The target is a DUF5034 domain-containing protein from Hymenobacter, or possibly one domain of it.

Target sequence: MKKLWWTLLVLALAPLAAAVEGCAEKYTCNVDSSLALFDVEGLSLTAQQRGQPVAAGESVVAADLRLVLEPQVRYYSQNKGPGTWLPAAVACPPAPMPGYKGTREILDSLVVRCVYAYDASHPAGAVANDLLLQEANSQLLPAVPPRDTQPDLYPLGLRLRQAPAQPGQQQFVVRFRLTNGEFYTARTPVFTLR

Starting nanobody, numbered sequentially like the target: QVQLAESGGGLVQAGGSLRLSCAASGRTISDYLTGWFRQAPGKERDFVAGIEDYDGSTYYADSVKGRFTITRDNYKNTLYLQMDSLKPEDTAVYYCKGYRHPEGTRNYVNVWGQGTLVTVSS

Backbone model:
Amino acid sequence: MKKLWWTLLVLALAPLAAAVEGCAEKYTCNVDSSLALFDVEGLSLTAQQRGQPVAAGESVVAADLRLVLEPQVRYYSQNKGPGTWLPAAVACPPAPMPGYKGTREILDSLVVRCVYAYDASHPAGAVANDLLLQEANSQLLPAVPPRDTQPDLYPLGLRLRQAPAQPGQQQFVVRFRLTNGEFYTARTPVFTLR
Amino acid sequence: QVQLAESGGGLVQAGGSLRLSCAASGRTISDYLTGWFRQAPGKERDFVAGIEDYDGSTYYADSVKGRFTITRDNYKNTLYLQMDSLKPEDTAVYYCKGYRHPEGTRNYVNVWGQGTLVTVSS
């Protein structure tokens, strides 16, 4: 897991140096009990154009549109385990980033819909996953992900693979559903897509 | 901010029925993805049923499908859970939840009620 949090930790050679300070005492290095896991508690979907958020009513060229889907998470501890005792001469390892063990949640479906008609194959309210390419791999966004797919902490970037049949209003809505039946929705503002 | 208050819990015999209410105040409940969760003693909180803010579609955990019905009354600003054919394993504290993603932001709003106890005796 690589985050801004981890980047801040890396700037110091601190794992050894920080733990050595005050090393007259024994102490527990139970960093694993802190915030190792996460659960999804929210979802955001934003529209961007050249790195800037798209405002309601703004005009956007389809080729420049980026949708950013980001699960919002709550971190929590794995079962309370015993701490690891270490001698004072041994530095504690750096704390792992929160959520480094991932989640017990499994993604059941991730459906994006266009609120307004997009083209002949996508009338108002249609599933739009086949219009969306994942930035990371240039593959279409599957509405039914591979078995045992877990939510990720990293934002998912999406691009449209084609322009709308006609310039017009658009709003994208996502439903993010977990195998336990729980689901979340998010939507972009209404903007003009051309 | 929406505020949520559950009521209608109690003791009921197996095979019985109970109706939970979740009164919302401060904001209109239809602006929220709303649902019911439950937590049995010593267990994690589980999803029970939800109703989408976008189109009002309803969703159920497999364990309650066909027995429980979620509804929303926008006039009364209240979410309901009709629980029929109750079983001892339905015994839990039931929570109402409201969720909303303000459009165009990276924010979200998550609100929980205080909970209402349902006990199903055999």

All structures and outcomes here are computational predictions, and none comes from an assay.

## Step 1: Gly104 and Arg106

With Gly104Leu/Arg106Ser in the binder's CDR3, the modelled interface deteriorated. Gly104 had only grazed target Pro189, while Arg106 had formed a salt bridge with target Glu70. Serine cannot supply that charge, a plausible cost, but the variant had no reliable pose and the replacements were not separated.

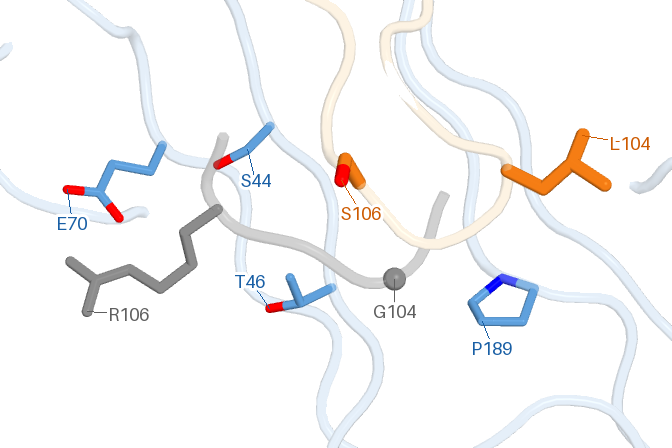
Gly104Leu/Arg106Ser laid onto the earlier pose, with old side chains gray, new ones orange, and target Ser44, Thr46, Glu70 and Pro189 blue. The close-ups each come from a single predicted structure, whose polar contacts are dashed; the text goes by what most predictions agree on, which may be fewer bonds.

## Step 2: Leu33 and Tyr108

The modelled interface deteriorated sharply with Leu33Ile/Tyr108Glu, and no dependable pose emerged. In CDR1, Leu33 had rested against the target strand from Phe183 to Thr185; in CDR3, Tyr108 had covered target Glu41, Gly42 and Gln72. Trading that ring for a carboxylate beside Glu41 could be repulsive, although isoleucine's different branching may also have mattered.

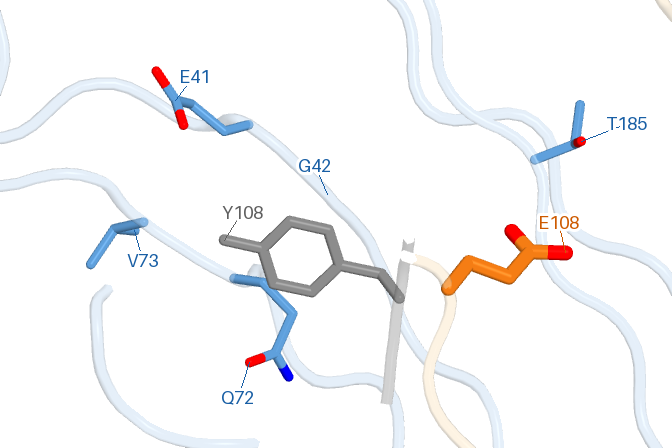
Tyr108Glu overlaid on the earlier pose, with target Glu41, Gly42 and Gln72.

## Step 3: Tyr99

Tyr99Trp, in CDR3, caused a large deterioration of the modelled interface. The tyrosine had lain against target Gly42 and Tyr184 and hydrogen-bonded to the backbone of Leu43. Tryptophan lacks the hydroxyl and needs more room, which these binder surroundings may not have offered, though the pose was too uncertain to tell.

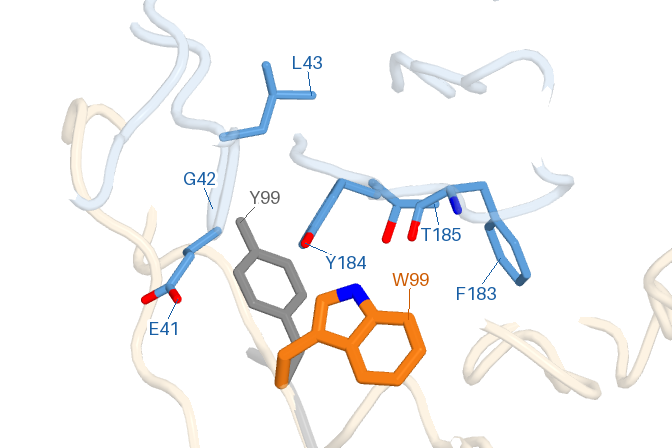
Tyr99Trp superimposed on the earlier pose, with target Gly42, Leu43 and Tyr184.

## Step 4: Glu52 and Asp53

After Glu52Lys/Asp53Gln in CDR2, the modelled interface deteriorated greatly, leaving no credible pose. Glu52 had paired with target Arg175, and Asp53 with target Arg187, besides hydrogen-bonding to Thr185. Removing both acids and bringing a lysine toward those arginines probably spoiled the charge match.

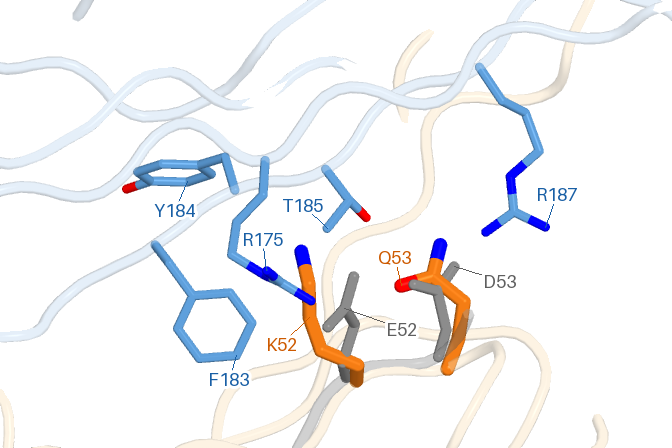
Glu52Lys/Asp53Gln placed on the earlier pose, with target Arg175, Thr185 and Arg187.

## Step 5: Thr34 and His101

Thr34Ser/His101Asn made the modelled interface deteriorate severely. Thr34 in CDR1 had no persistent target contact, whereas His101 in CDR3 had nestled against target Ser44, Leu45 and Ala186. Asparagine may be too short to fill that space, or serine may have weakened the support for CDR1; no trustworthy pose was available to decide.

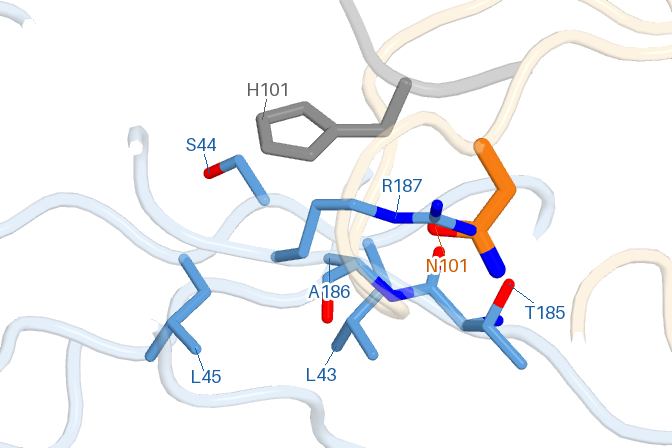
His101Asn laid onto the earlier pose, with target Ser44, Leu45 and Ala186.

## Step 6: Leu33 and Tyr108

With Leu33Ala/Tyr108Phe, the modelled interface improved greatly, and both replacements were carried forward. Ala33 touched only target Phe183, giving up the leucine's contacts with Tyr184 and Thr185. Phe108 still covered target Glu41, Gly42 and Gln72, so those contacts did not require a hydroxyl.

Elsewhere, binder Tyr99 gained packing against target Thr185, and binder Tyr54 against target Arg113. The smaller residue at 33 may have let the loops settle closer, but neither replacement was tested alone.

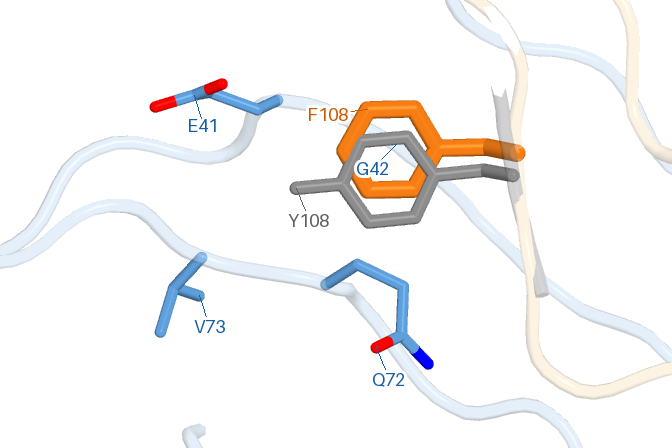
Tyr108Phe with target Glu41, Gly42, Gln72 and Val73.

## Step 7: His101

His101Gln left the modelled interface essentially unchanged and was not kept. Like histidine, glutamine lay against target Ser44 and Ala186 and hydrogen-bonded to the Arg187 backbone. It exchanged packing on target Leu45 for a hydrogen bond to that residue's backbone, while binder Tyr99 lost its contacts with target Thr185. Gains and losses apparently balanced.

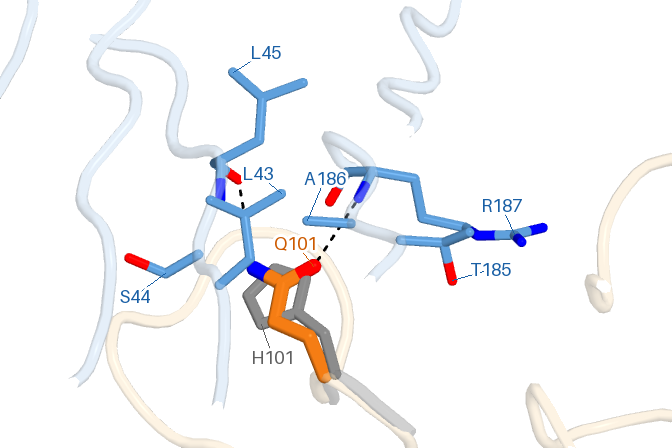
His101Gln with target Ser44, Leu45, Ala186 and Arg187.

## Step 8: Tyr99

Tyr99Trp, now made alongside Ala33 and Phe108, improved the modelled interface and joined the running best. The tyrosine had contacted target Gly42, Leu43, Tyr184 and Thr185. Tryptophan instead lay against target Phe183 and Tyr184 and hydrogen-bonded to the Phe183 backbone, as its indole NH allows.

Binder Asp55 gained a salt bridge with target Arg175, and binder Phe108 reached target Leu43. The hydrogen bond to target Thr185 passed from binder Asp53 to Glu52, while binder Tyr54 left target Arg113.

This same replacement had been very damaging in step 3. Since Leu33 had then occupied the surface of target Phe183 and Tyr184, a reasonable inference is that alanine made room for the indole.

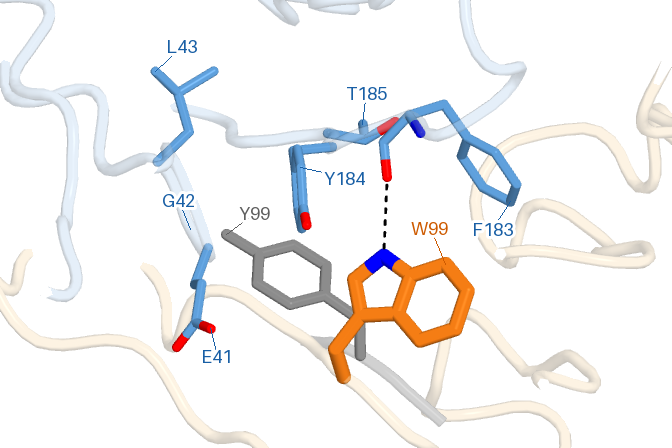
Tyr99Trp with target Gly42, Leu43, Phe183, Tyr184 and Thr185.

## Step 9: Ser57

The modelled interface held level with Ser57Tyr in CDR2, so the serine stayed. It had only brushed target Arg175, and the tyrosine found no lasting contact, although binder Tyr54 picked up packing on target Arg187. Position 57 seemed too peripheral to benefit from a ring.

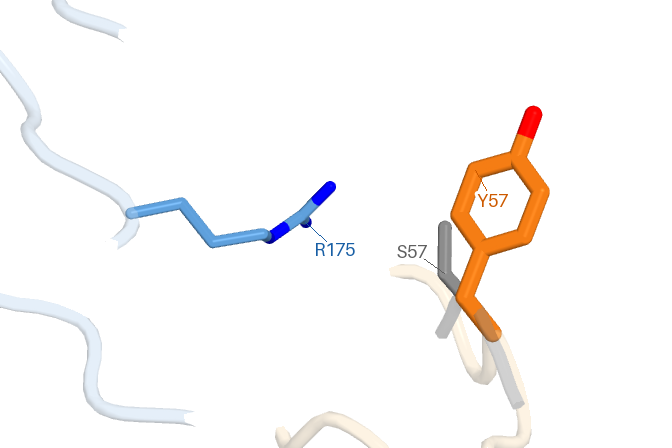
Ser57Tyr with target Arg175.

## Step 10: Gly50 and Ile51

A steep deterioration of the modelled interface followed Gly50Arg/Ile51Leu in CDR2. Both original residues had made only marginal contact with target Phe183, and the variant could not be placed reliably. Arginine may have crowded a spot that glycine left open, or leucine may have disturbed the base of the loop.

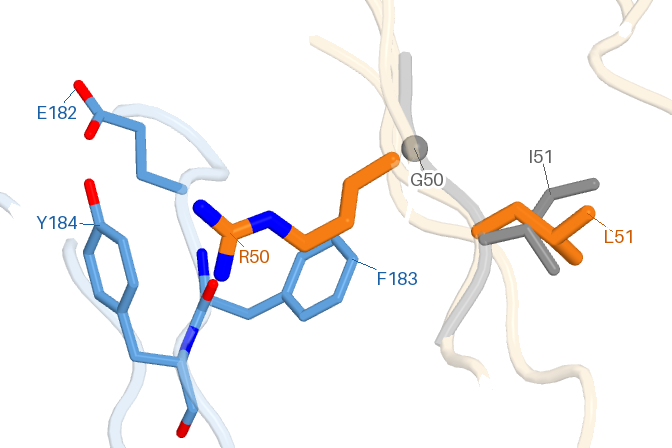
Gly50Arg/Ile51Leu overlaid on the earlier pose, with target Glu182, Phe183 and Tyr184.

## Step 11: Trp99 and Phe108

With Trp99Arg/Phe108Ile, the modelled interface deteriorated drastically and the pose became uncertain. Trp99 had covered target Phe183 and Tyr184, and Phe108 had spanned target Glu41 to Leu43, Gln72 and Tyr184. A flexible cation and a short branched side chain probably could not reproduce those broad, flat surfaces.

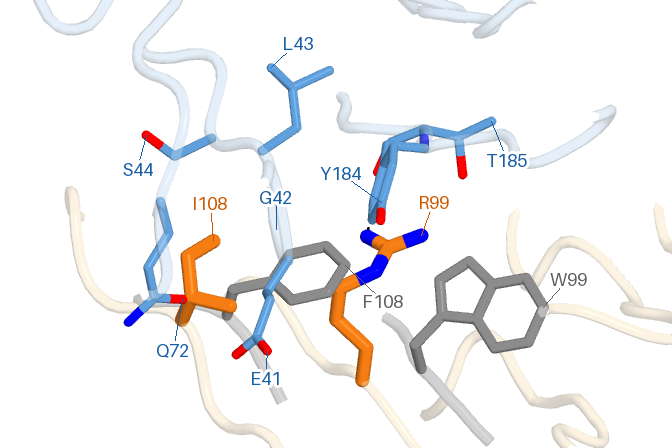
Trp99Arg/Phe108Ile with target Gly42, Leu43, Gln72 and Tyr184.

## Step 12: Lys97 and His101

Lys97Arg/His101Gln improved the modelled interface, and both CDR3 replacements entered the running best. Lys97 had by now only skimmed target Tyr184. Arginine, longer and richer in donors, packed against that tyrosine and hydrogen-bonded both to it and to the backbone of target Glu41. Gln101 again added a hydrogen bond to the target's Leu45 backbone in place of packing there.

Binder Tyr54 and Glu103 gained packing on target Arg187 and Pro189, respectively. Binder Asn110 lost its bond to the target's Glu41 backbone, and binder Tyr59 its packing on target Arg175. The neutral result of step 7 points toward arginine as the contributor, but that test preceded Trp99, so the credit remains uncertain.

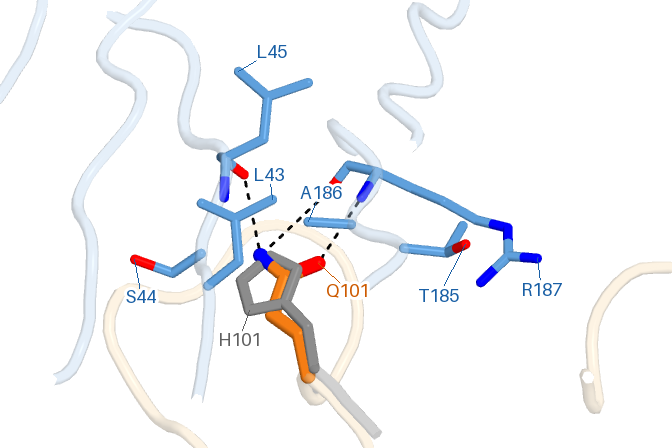
His101Gln with target Ser44, Leu45, Ala186 and Arg187.

## Step 13: Tyr59 and Trp99

The modelled interface deteriorated heavily under Tyr59Glu/Trp99Arg. Tyr59 in CDR2 had hydrogen-bonded to target Arg175 and leaned on Arg177 and Phe183. Glutamate might seem suited to those arginines, but the pair stripped away both rings, Tyr59 and Trp99, from target Phe183, and no convincing pose remained. Arg99 was shared with step 11, making it a suspect without clearing Glu59.

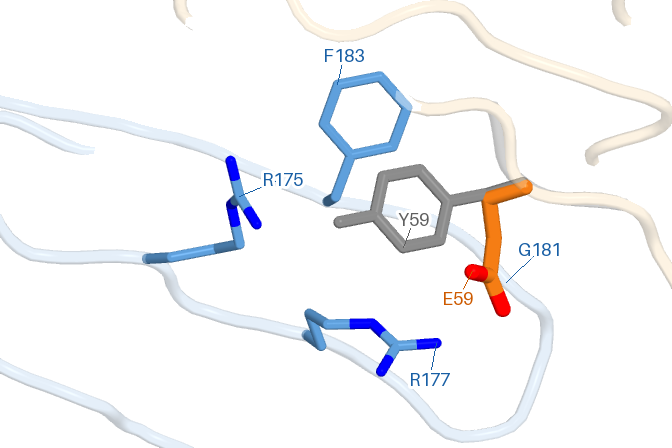
Tyr59Glu superimposed on the earlier pose, with target Arg175, Arg177 and Phe183.

## Step 14: Tyr54 and Phe108

Tyr54Leu/Phe108Tyr made no appreciable difference to the modelled interface and was set aside. In CDR2, Leu54 kept the tyrosine's contact with target Val173 and touched Arg175 and Thr185 instead of Arg187. Tyr108 retained the phenylalanine's contacts except target Glu41, which formed a salt bridge with binder Arg45, itself now near the like-charged target Arg74. Binder Glu52 and Tyr59 lost hydrogen bonds to target Thr185 and Arg175, respectively. The tolerance of Tyr108 hints that Ala33 mattered more in step 6.

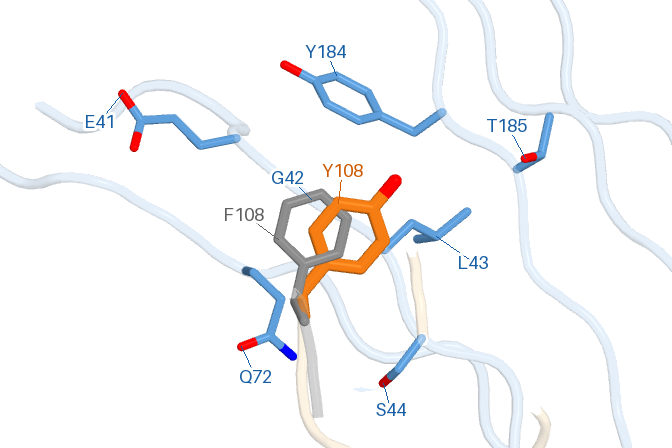
Phe108Tyr with target Glu41, Gly42, Leu43, Gln72 and Tyr184.

## Step 15: Tyr59 and Thr105

With Tyr59Phe/Thr105Leu the modelled interface stayed much as it was, and so did the running best. Phe59 replaced the hydrogen bond to target Arg175 with packing and still lay against Arg177 and Phe183, suggesting that the ring mattered more than the hydroxyl. In CDR3, Leu105, like threonine, only grazed target Ser44 and Thr46. Binder Glu103 took over from Tyr54 in packing against target Arg187.

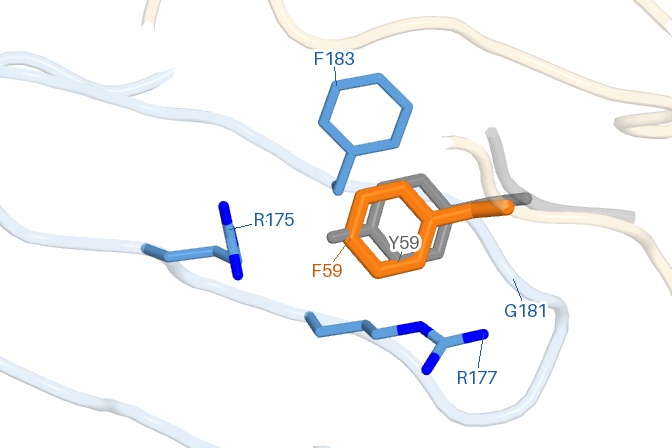
Tyr59Phe with target Arg175, Arg177 and Phe183.

## Step 16: Trp99 and Phe108

Trp99Phe/Phe108Trp brought a major deterioration of the modelled interface, with no secure pose. Phenylalanine at 99 could not make the tryptophan's hydrogen bond to the target's Phe183 backbone, and an indole at 108 may have been too large for the site by target Gly42 and Leu43. Keeping both positions aromatic was not enough.

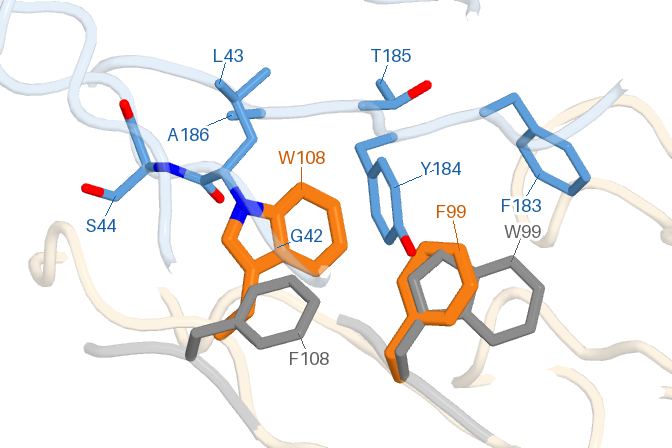
Trp99Phe/Phe108Trp placed on the earlier pose, with target Gly42, Leu43, Phe183 and Tyr184.

## Step 17: Gly50 and Gly104

After Gly50Ala/Gly104Pro, the modelled interface deteriorated dramatically and no pose could be trusted. Gly104 in the running best made a main-chain hydrogen bond with target Arg187; proline lacks the amide hydrogen and restricts the backbone, so it could have broken that pairing. Alternatively, even a methyl at position 50 may have been too much beside target Phe183.

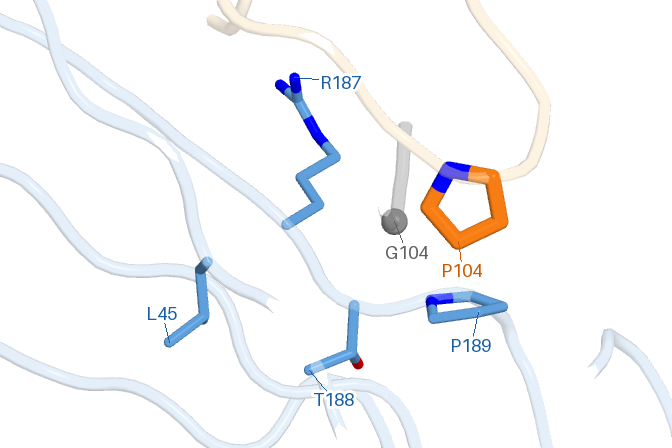
Gly104Pro laid onto the earlier pose, with target Arg187, Thr188 and Pro189.

## Step 18: Tyr54 and Gly104

Tyr54Arg/Gly104Leu led the modelled interface to deteriorate sharply. Arg54 lost the tyrosine's contact with target Val173 and sat against target Arg187, bringing like charges together. Leu104 lost the main-chain bond to Arg187, and neighboring binder Glu103 let go of target Gln171 and Pro189, although binder Arg106 gained packing on target Thr46. Both repulsion and a displaced CDR3 probably contributed.

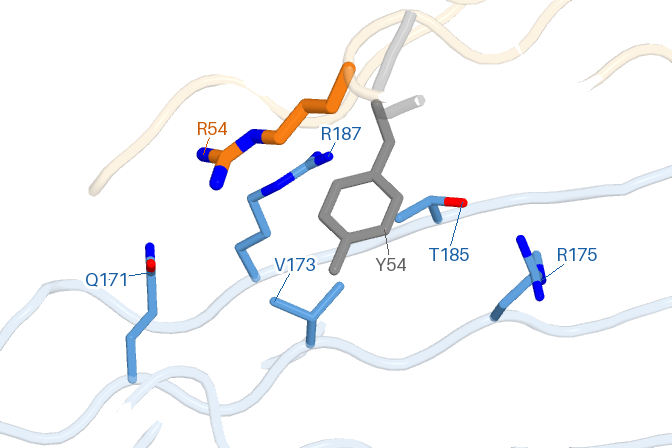
Tyr54Arg with target Gln171, Val173, Arg175 and Arg187.

## What the predictions favor

The best design overall came from step 12 and carried Leu33Ala/Lys97Arg/Tyr99Trp/His101Gln/Tyr108Phe. Its modelled interface was confidently predicted and greatly improved over the start.

Final sequence: QVQLAESGGGLVQAGGSLRLSCAASGRTISDYATGWFRQAPGKERDFVAGIEDYDGSTYYADSVKGRFTITRDNYKNTLYLQMDSLKPEDTAVYYCRGWRQPEGTRNFVNVWGQGTLVTVSS

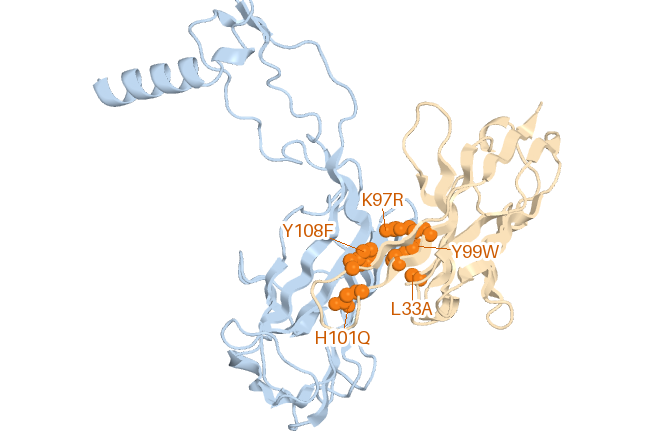
The whole final complex, with the target pale blue, the binder pale orange and the side chains that differ from the start as orange spheres.

The predictions favor a binder that covers the target's exposed strands with well-fitted rings and hydrogen-bonds to their backbone. Against target Phe183 and Tyr184, that means tryptophan at binder position 99, apparently only with a small neighbor such as Ala33, and arginine at 97 reaching Tyr184 and the Glu41 backbone. Position 108 suits phenylalanine or tyrosine over target Gly42 and Leu43, and 101 suits glutamine or histidine between target Ser44 and Ala186. Framework Phe37 and Phe47 add packing on target Glu182.

Around this core, the models favor acids at binder positions 52 and 55 facing target Arg175, a ring at 59, tyrosine or leucine at 54 against target Val173, and Arg106 opposite target Glu70. Positions 57 and 105 offered little.

The predictions argue against positive charge in CDR2 near the target's arginines, an acid at 108, removing or exchanging the rings at 99 and 108, and replacing Gly50 or Gly104. These cautions come from paired replacements, so they are firmer for the combinations than for any single residue.